# Shaping a minibinder for the FAT domain

A lone tryptophan, in a loop near the start of the chain, marks this site on the focal adhesion kinase targeting (FAT) domain. Beside it lies a helical surface rich in leucine and methionine, with charged residues at its edges. Every structure and binding outcome here comes from computation, and none has been measured.

The target: MLWDDIPEPEFPKKPQNPSQIEGTQKLLNKDLANLISKMRLAQQNSGTSLSSEFQRQMLTASHALAVDAKNLLDAVDQAKLQANLAKPCSE

The starting binder, 70 residues in three helices: SSSEEREIIAKLFAIAVLIKSLRNPGKDIEEIKEEIRERASALLESADIDYDEIKEEVDEKIEEYSRELQ

Folding the sequences together gives this model.
Amino acid sequence: MLWDDIPEPEFPKKPQNPSQIEGTQKLLNKDLANLISKMRLAQQNSGTSLSSEFQRQMLTASHALAVDAKNLLDAVDQAKLQANLAKPCSE
Amino acid sequence: SSSEEREIIAKLFAIAVLIKSLRNPGKDIEEIKEEIRERASALLESADIDYDEIKEEVDEKIEEYSRELQ
Repeated sequence: MLWDDIPEPEFPKKPQNPSQIEGTQKLLNKDLANLISKMRLAQQNSGTSLSSEFQRQMLTASHALAVDAKNLLDAVDQAKLQANLAKPCSE
Repeated sequence: SSSEEREIIAKLFAIAVLIKSLRNPGKDIEEIKEEIRERASALLESADIDYDEIKEEVDEKIEEYSRELQ
């Protein structure tokens, strides 16, 4: 039951620092593929002695995804801010 | 509420639903979706997204990722 001490990740709240959208999209896609792989292992092993370990790996991968999703949302917000700063202020 | 934000959030939502479903076998998926909506409410508000706007994409991602788990 040791993996039960790892909480499910929180949804991202507020971005802190901008990052390149294209680079962070690639990292997010890699995280998704890795997480899906861990989810499949957790499902396949739900009835085996390895169930707790694969659920632990799944939850760890989900935290990495949450961090990288936050960075991507930060980059999108910065792109929106840059677009707004380029507009006339009387709009 | 750019199309990029909507897609990212739909993916996150779908994944959260599936993780909770895997951890709670037999739980009604509509109850799980409602719980995830509550957890994601701050994110949806900050992105200016009404859940109804992304509901179909979320359901599509759930189906897509569920097939990848087979």

Each candidate is made from the parent, the best design so far, and compared with it. All changes are in the binder.

## The middle of the interface

Is Leu18→Gly predicted to make the binder weaker? Yes, much weaker. Leu18, in the first helix, rests on the target's Met39, and with glycine the model cannot place the binder reliably. Glycine offers no side chain and tends to loosen helices, which may be more than this parent can absorb. Leucine stays.

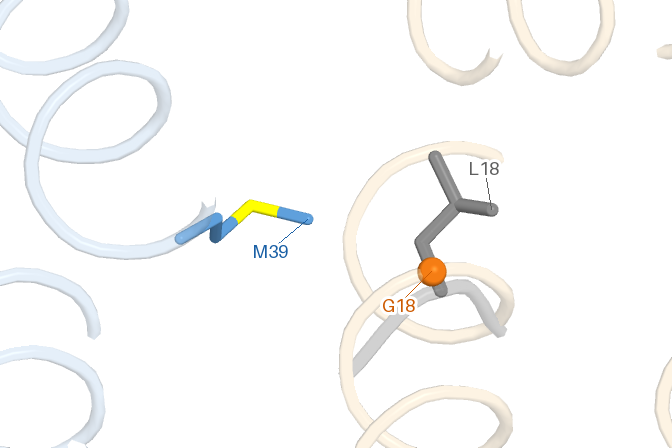
Leu18→Gly beside the target's Met39, with the old side chain gray, the new one orange and target residues blue. Only one of the repeated predictions is pictured each time, with dashes for its possible hydrogen bonds; the text goes by what most predictions agree on, which may be fewer bonds.

After Lys20→Leu and Ile36→Tyr, does the modelled binder attach better than before? No, it attaches less well. Position 20, in the first helix, has no lasting contact either way. Tyr36, in the second, newly touches the target's Leu2 and hydrogen-bonds to its backbone, while the binder's Ile15 loses the target's Leu65. Neither change can be blamed individually, and both are dropped.

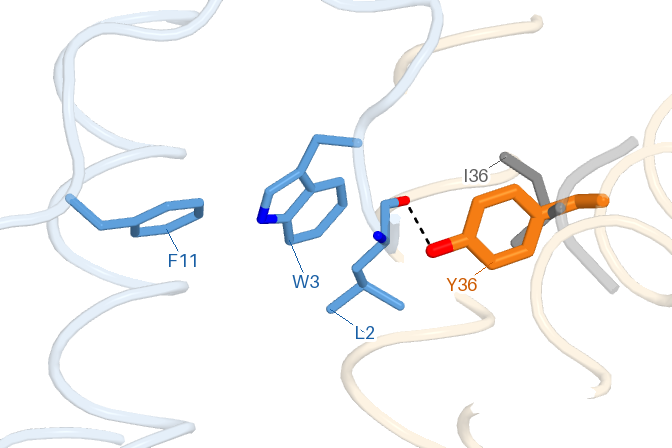
Ile36→Tyr with the target's Leu2, Trp3 and Phe11.

Is the Ile19→Met candidate a stronger predicted binder than the parent? Yes, far stronger. Ile19, in the first helix, touches the target's Met39 and Met58; methionine keeps both and adds Leu35 and Ser62. The binder's Ile15 also gains the target's Ile36 and Met39, although contacts with the target's Leu65 and Gln43 disappear. A longer, flexible, unbranched side chain probably fills this hydrophobic patch better. This candidate becomes the parent.

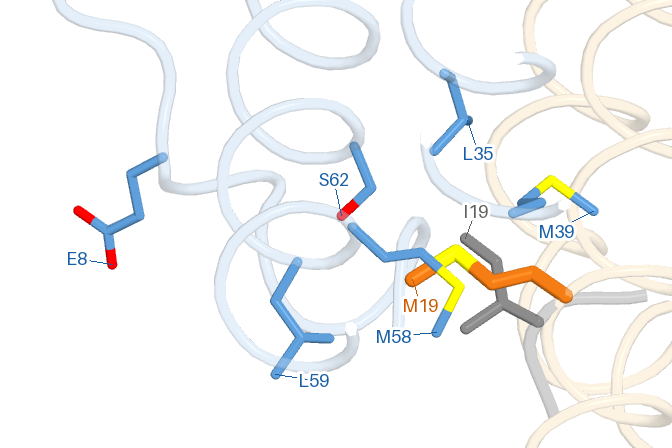
Ile19→Met among the target's Leu35, Met39, Met58 and Ser62.

## The ends of the helices

Would Glu4→Ile be expected to bind less well than the parent? No, it would bind better. Glu4, near the start of the first helix, has no regular partner, whereas isoleucine grazes the target's Ile21, Gln25 and Val76. Such light contact explains little, though replacing a charge with a nonpolar group may suit this edge. The change is kept.

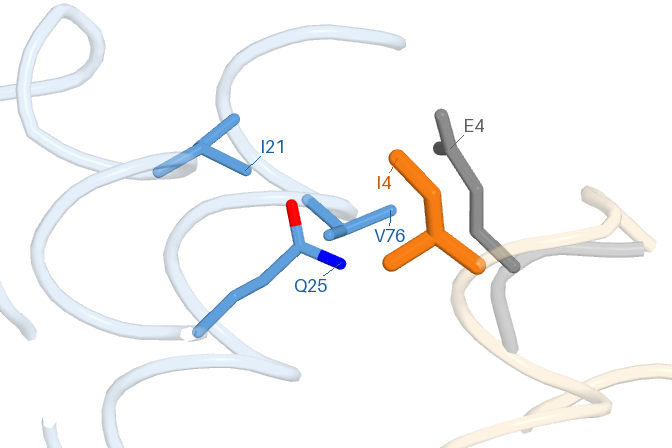
Glu4→Ile near the target's Ile21, Gln25 and Val76.

Do Leu22→Ile and Leu69→Ile weaken predicted binding? No, they strengthen it. Position 22, in the first helix, stays on the target's Met39 and Met58. Position 69, in the third, keeps the target's Met39 and Arg40 but leaves Ile36, and the binder's Leu18 picks up Met39. Branching nearer the backbone may improve the fit, but the contacts do not show which change matters. Both carry forward.

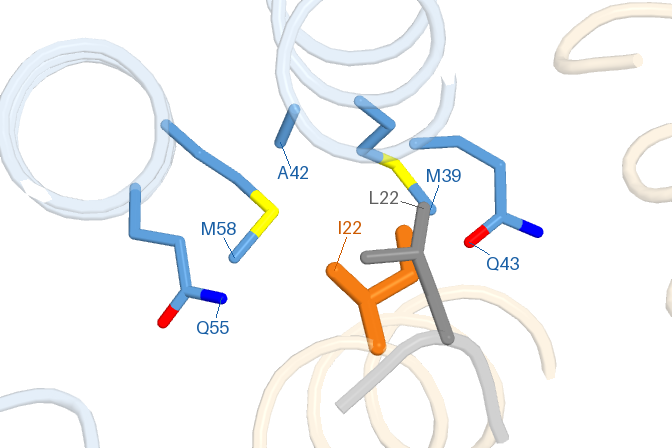
Leu22→Ile with the target's Met39, Met58 and neighbouring residues.

With Glu5→Lys, is the binder predicted to attach better? No, about as before. Glu5, in the first helix, forms a salt bridge with the target's Lys80 but sits near the like charge of Asp77. Lysine pairs with Asp77 instead and still lies against the target's Leu73 and Val76. With an acid and a base nearby, either charge apparently finds a partner. Glutamate remains.

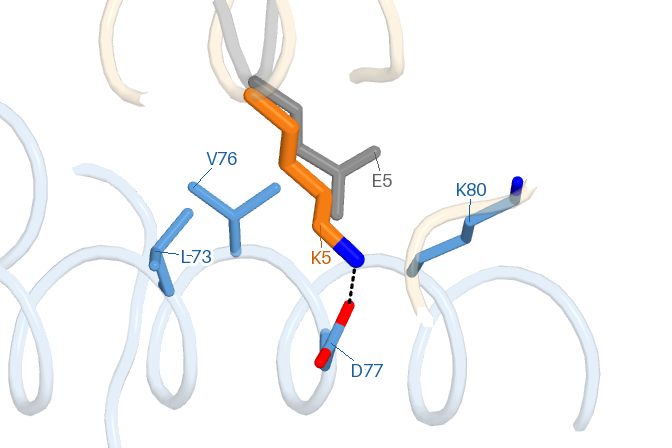
Glu5→Lys with the target's Leu73, Val76, Asp77 and Lys80.

Does the model make the candidate with Lys20→Arg and Gln70→Trp stronger than the parent? No, equivalent. Arg20, like the lysine, has no settled contact. At the binder's tip, Gln70 only skims the target's Arg40, while tryptophan lies against Gln43. Salt bridges to the target's Asp4 and Asp5 are lost elsewhere, perhaps offsetting any gain. Neither change is kept.

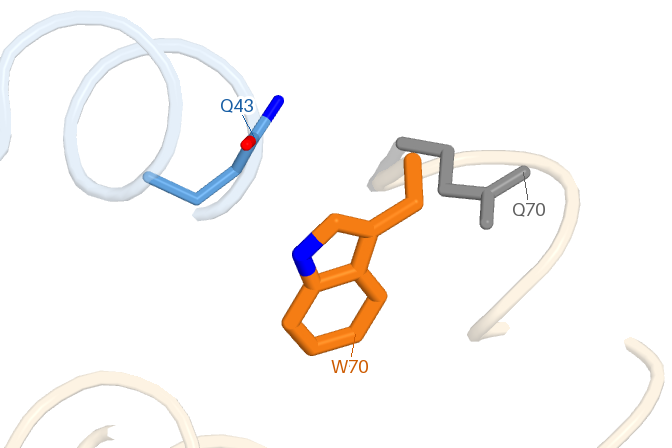
Gln70→Trp beside the target's Gln43.

## Along the first and third helices

Would Lys11→Thr with Glu68→Leu bind less well in the model? No, about as well. In the first helix, Lys11 brushes the target's Asn29 and Leu32, and threonine settles on Leu32. In the third, Leu68 repeats what glutamate does, touching the target's Ile36 and hydrogen-bonding through its backbone to Arg40. A backbone bond needs no particular side chain, which may explain the tolerance. The parent stands.

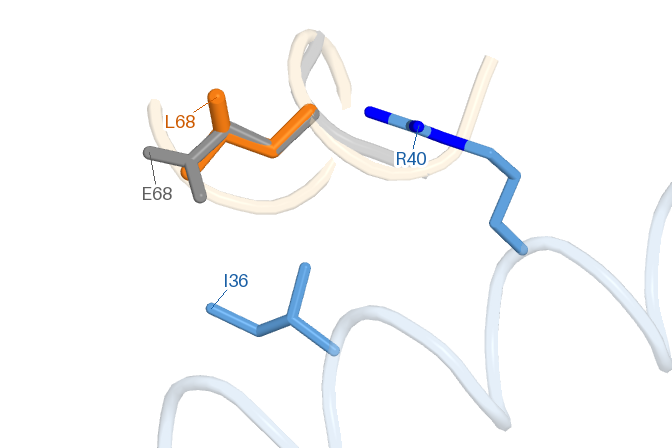
Glu68→Leu with the target's Ile36 and Arg40.

Are Ile8→Asn and Leu18→Gly expected to make a weaker binder? No, a stronger one. Ile8, in the first helix, lies against the target's Leu28, Leu72 and Leu73; asparagine keeps Leu72 and adds a hydrogen bond to Gln25. Gly18 retains only a faint contact with the target's Met39, while the binder's Ile15 regains the target's Ile36.

The glycine that was so costly in the starting design is accepted here, so its effect evidently depends on the surrounding sequence. Perhaps Met19 now covers the patch well enough, or the new hydrogen bond compensates. Neither change is isolated in this parent, and both carry forward.

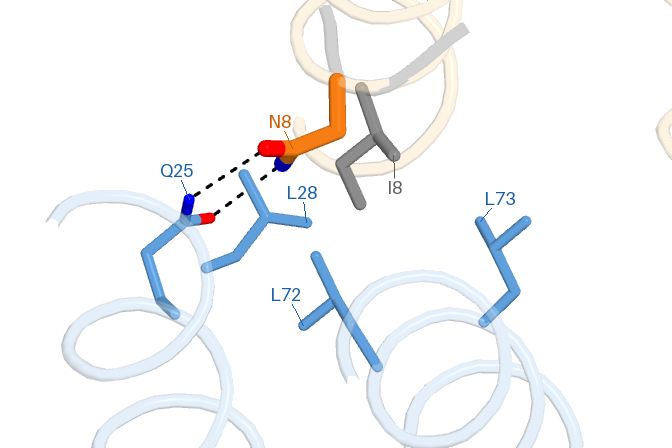
Ile8→Asn among the target's Gln25, Leu28, Leu72 and Leu73.

## The tryptophan loop and its surroundings

After Ile4→Phe and Leu43→Asn, is attachment predicted to improve? No, the binder attaches far less well. Ile4 now rests on the target's Ile21, whereas phenylalanine merely grazes Gln25. Leu43, in the second helix, touches the target's Trp3 and Leu73, and asparagine holds neither. Two hydrophobic contacts go together, and either loss could be responsible. Both changes are discarded.

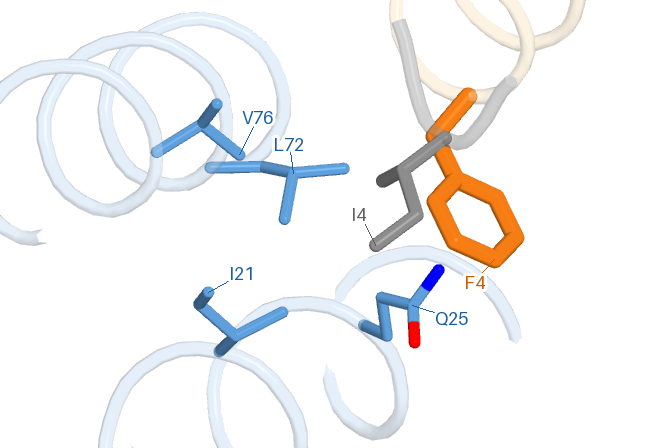
Ile4→Phe near the target's Ile21, Gln25, Leu72 and Val76.

Is the candidate with Ala40→Tyr and Asp48→Gly computed to be stronger than the parent? No, equivalent. Ala40, in the second helix, touches the target's Trp3. Tyrosine does not, and the binder's Ile36 and Arg39 lose that ring too. Position 48, in a loop, stays clear of the target either way. These tryptophan contacts seem dispensable, and the parent is retained.

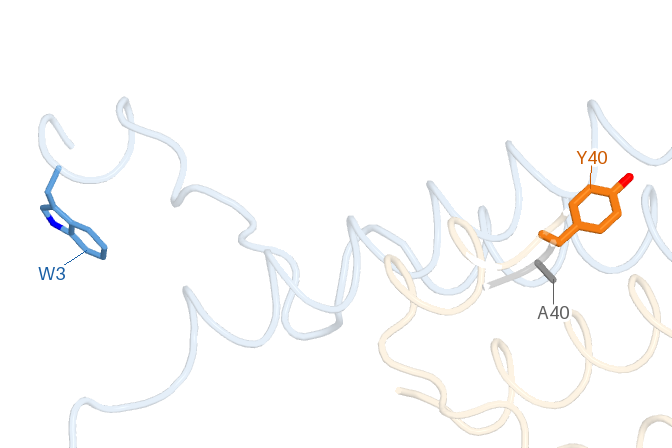
Ala40→Tyr near the target's Trp3.

## Around the target's Met58

Would Ser1→Gly with Arg23→Lys be predicted to bind less well? No, about as well. Either residue at the binder's first position just skims the target's Lys80. Arg23, late in the first helix, forms a salt bridge with the target's Asp5 and lies along Met58 and Leu59. Lysine keeps only Met58, suggesting that the salt bridge adds little. Neither change is adopted.

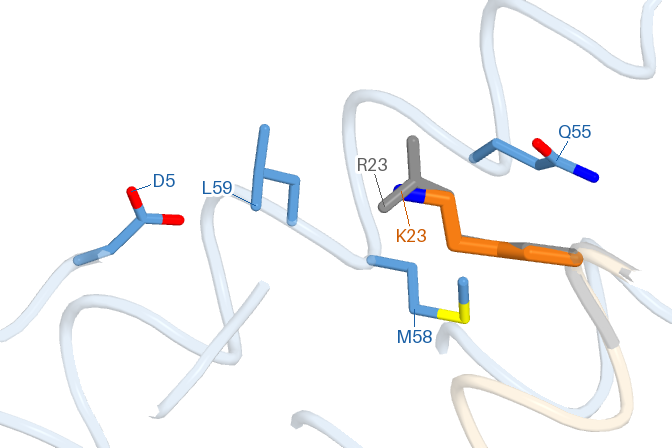
Arg23→Lys with the target's Asp5, Gln55, Met58 and Leu59.

Do Arg23→Asn and Ile69→Leu make the modelled binder weaker? Yes, weaker. Asn23 hydrogen-bonds to the target's Gln55 but gives up Asp5, Met58 and Leu59, and the binder's Ile22 also loses Met58. Leu69 touches the target's Met39 and Arg40 just as isoleucine does. Uncovering Met58 is a plausible cause, but the change at 69 undoes part of an earlier gainful pair and may contribute. The parent stays.

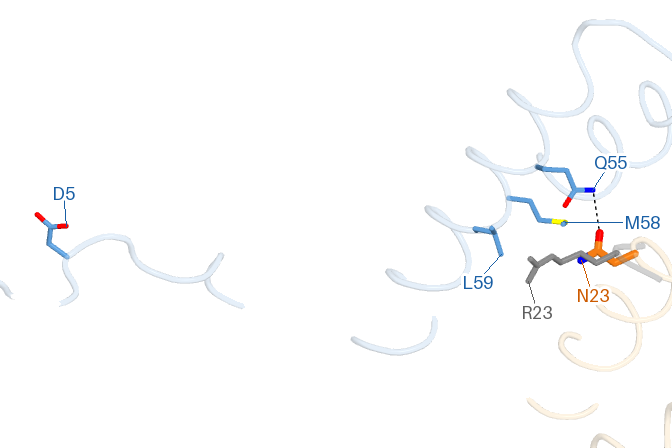
Arg23→Asn with the target's Asp5, Gln55, Met58 and Leu59.

With Phe13→Met and Arg23→Tyr, should the binder be expected to attach better? No, about as before. Phe13, in the first helix, touches the target's Trp3, and methionine does not. Tyr23 loses the salt bridge but lies against the target's Gln55 and Met58, with a hydrogen bond to the Gln55 backbone. Reaching Met58 may count for more here than charge. Neither change is kept.

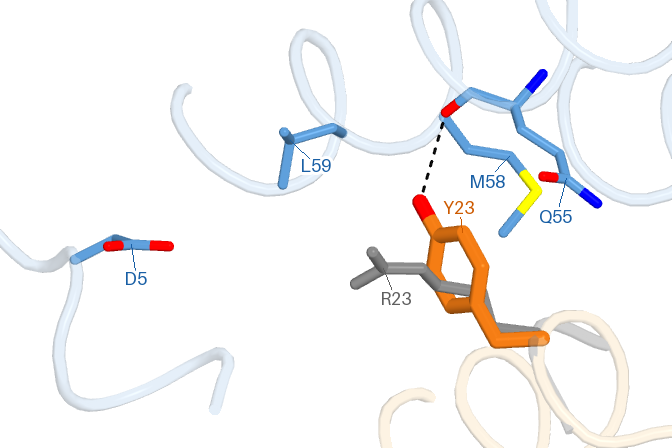
Arg23→Tyr with the target's Asp5, Gln55, Met58 and Leu59.

## Across the interface

Is Gln70→Met a stronger binder than the parent in the prediction? No, equivalent. Gln70 now hydrogen-bonds through its backbone to the target's Arg40, while methionine only brushes Arg40 and Gln44. Elsewhere, the target's Trp3 trades second-helix partners for the binder's Ile15 and Met19, hinting that its loop is mobile. Glutamine remains.

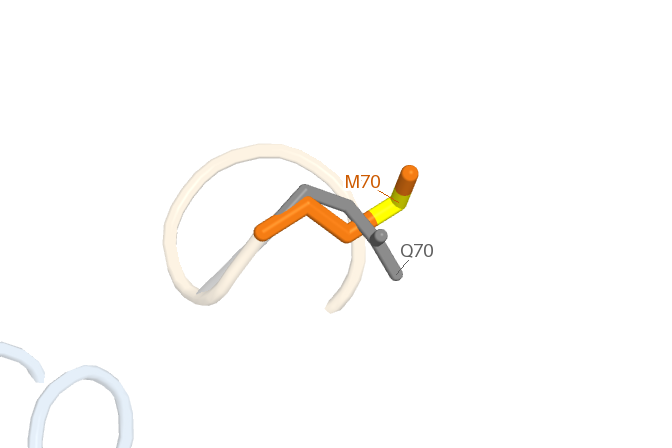
Gln70→Met, with no target residue close enough to be drawn.

Would Asn8→Pro with Arg39→Asn be expected to bind less well? Yes, far less well. In the parent, Asn8 hydrogen-bonds to the target's Gln25 and touches Leu72, while Arg39, in the second helix, lies against the target's Trp3. The candidate has no dependable bound arrangement. Proline lacks the backbone hydrogen a helix needs, making it the likelier cause, though it is not tested alone. Both changes are dropped.

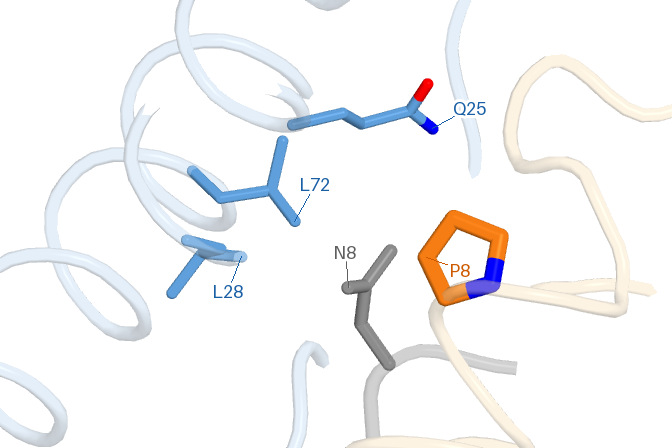
Asn8→Pro near the target's Gln25, Leu28 and Leu72.

Does Ala40→Lys weaken the computed binding? No, binding is unchanged. Lysine loses alanine's contact with the target's Trp3, and the binder's Ile36, Arg39 and Leu43 lose the ring as well. As with tyrosine here, the second helix seems able to do without it. Alanine stays.

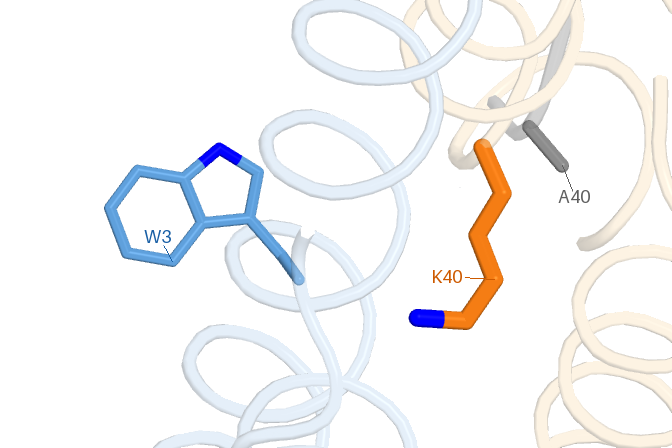
Ala40→Lys near the target's Trp3.

After Ile9→Val, does the model have the binder attaching better? No, about as before. Ile9, in the first helix, rests on the target's Leu73, which valine, one carbon smaller, only just reaches. That contact appears to contribute little, and isoleucine is retained.

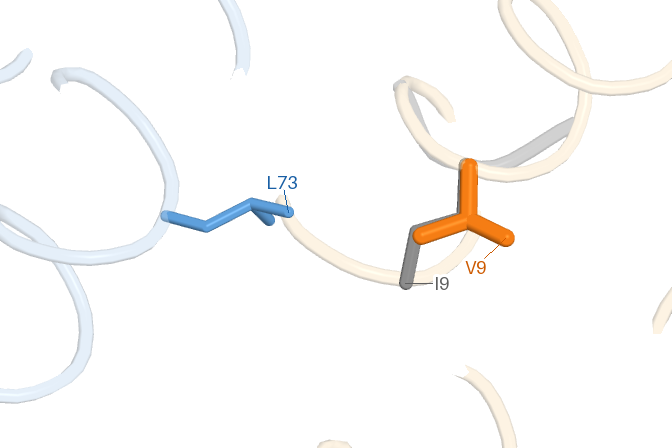
Ile9→Val beside the target's Leu73.

Is the candidate with Phe13→Met and Arg23→Lys predicted to be stronger than the parent? No, equivalent. Met13 again lets go of the target's Trp3, and Lys23 again keeps Met58 while losing Asp5 and Leu59. Even together, these losses appear tolerable. The parent stands.

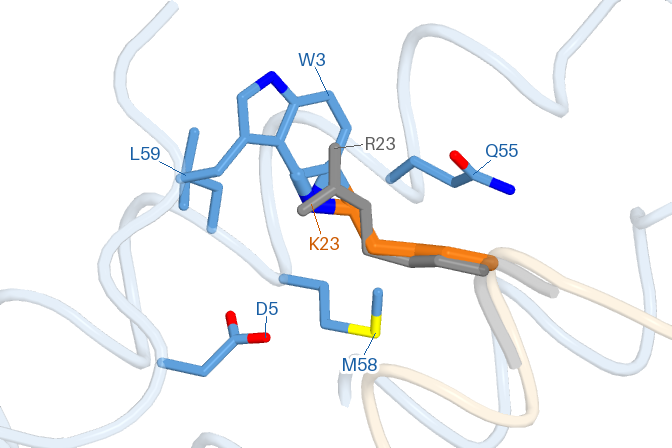
Arg23→Lys with the target's Trp3, Asp5, Gln55, Met58 and Leu59.

## What this target wants

The best design overall carries Glu4→Ile, Ile8→Asn, Leu18→Gly, Ile19→Met, Leu22→Ile and Leu69→Ile. Its interface is modelled with confidence, and it is predicted to bind far better than the starting binder.

Its sequence: SSSIERENIAKLFAIAVGMKSIRNPGKDIEEIKEEIRERASALLESADIDYDEIKEEVDEKIEEYSREIQ

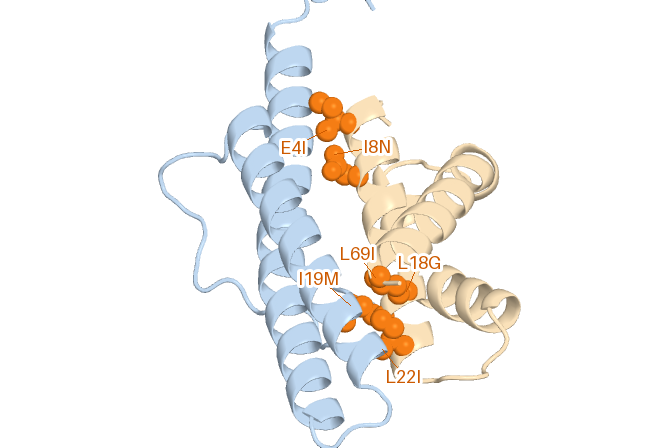
The final complex, with the target pale blue, the binder pale orange and side chains that differ from the start as orange spheres.

The predictions favor hydrophobic coverage of the target's Leu35, Met39 and Met58. Flexible methionine at binder position 19 gives the largest gain, with Ile15 alongside it and isoleucines at 22 and 69 favored as a pair. Position 23 seems to need a side chain long enough to reach the target's Met58, such as arginine, lysine or tyrosine. At the other end, the predictions favor isoleucine at 4 and accept asparagine at 8, facing the target's Gln25.

The edges are more forgiving: position 5 takes either charge, and positions 13, 40 and 70 tolerate substitution. Many contacts with the target's Trp3 can go without a predicted cost.

The combinations to avoid, on these predictions, are Pro8 with Asn39, Phe4 with Asn43, Leu20 with Tyr36, and Asn23 with Leu69. Glycine at 18 calls for caution, since it fares badly alone in the starting binder and is favored only alongside Asn8 in an already improved parent.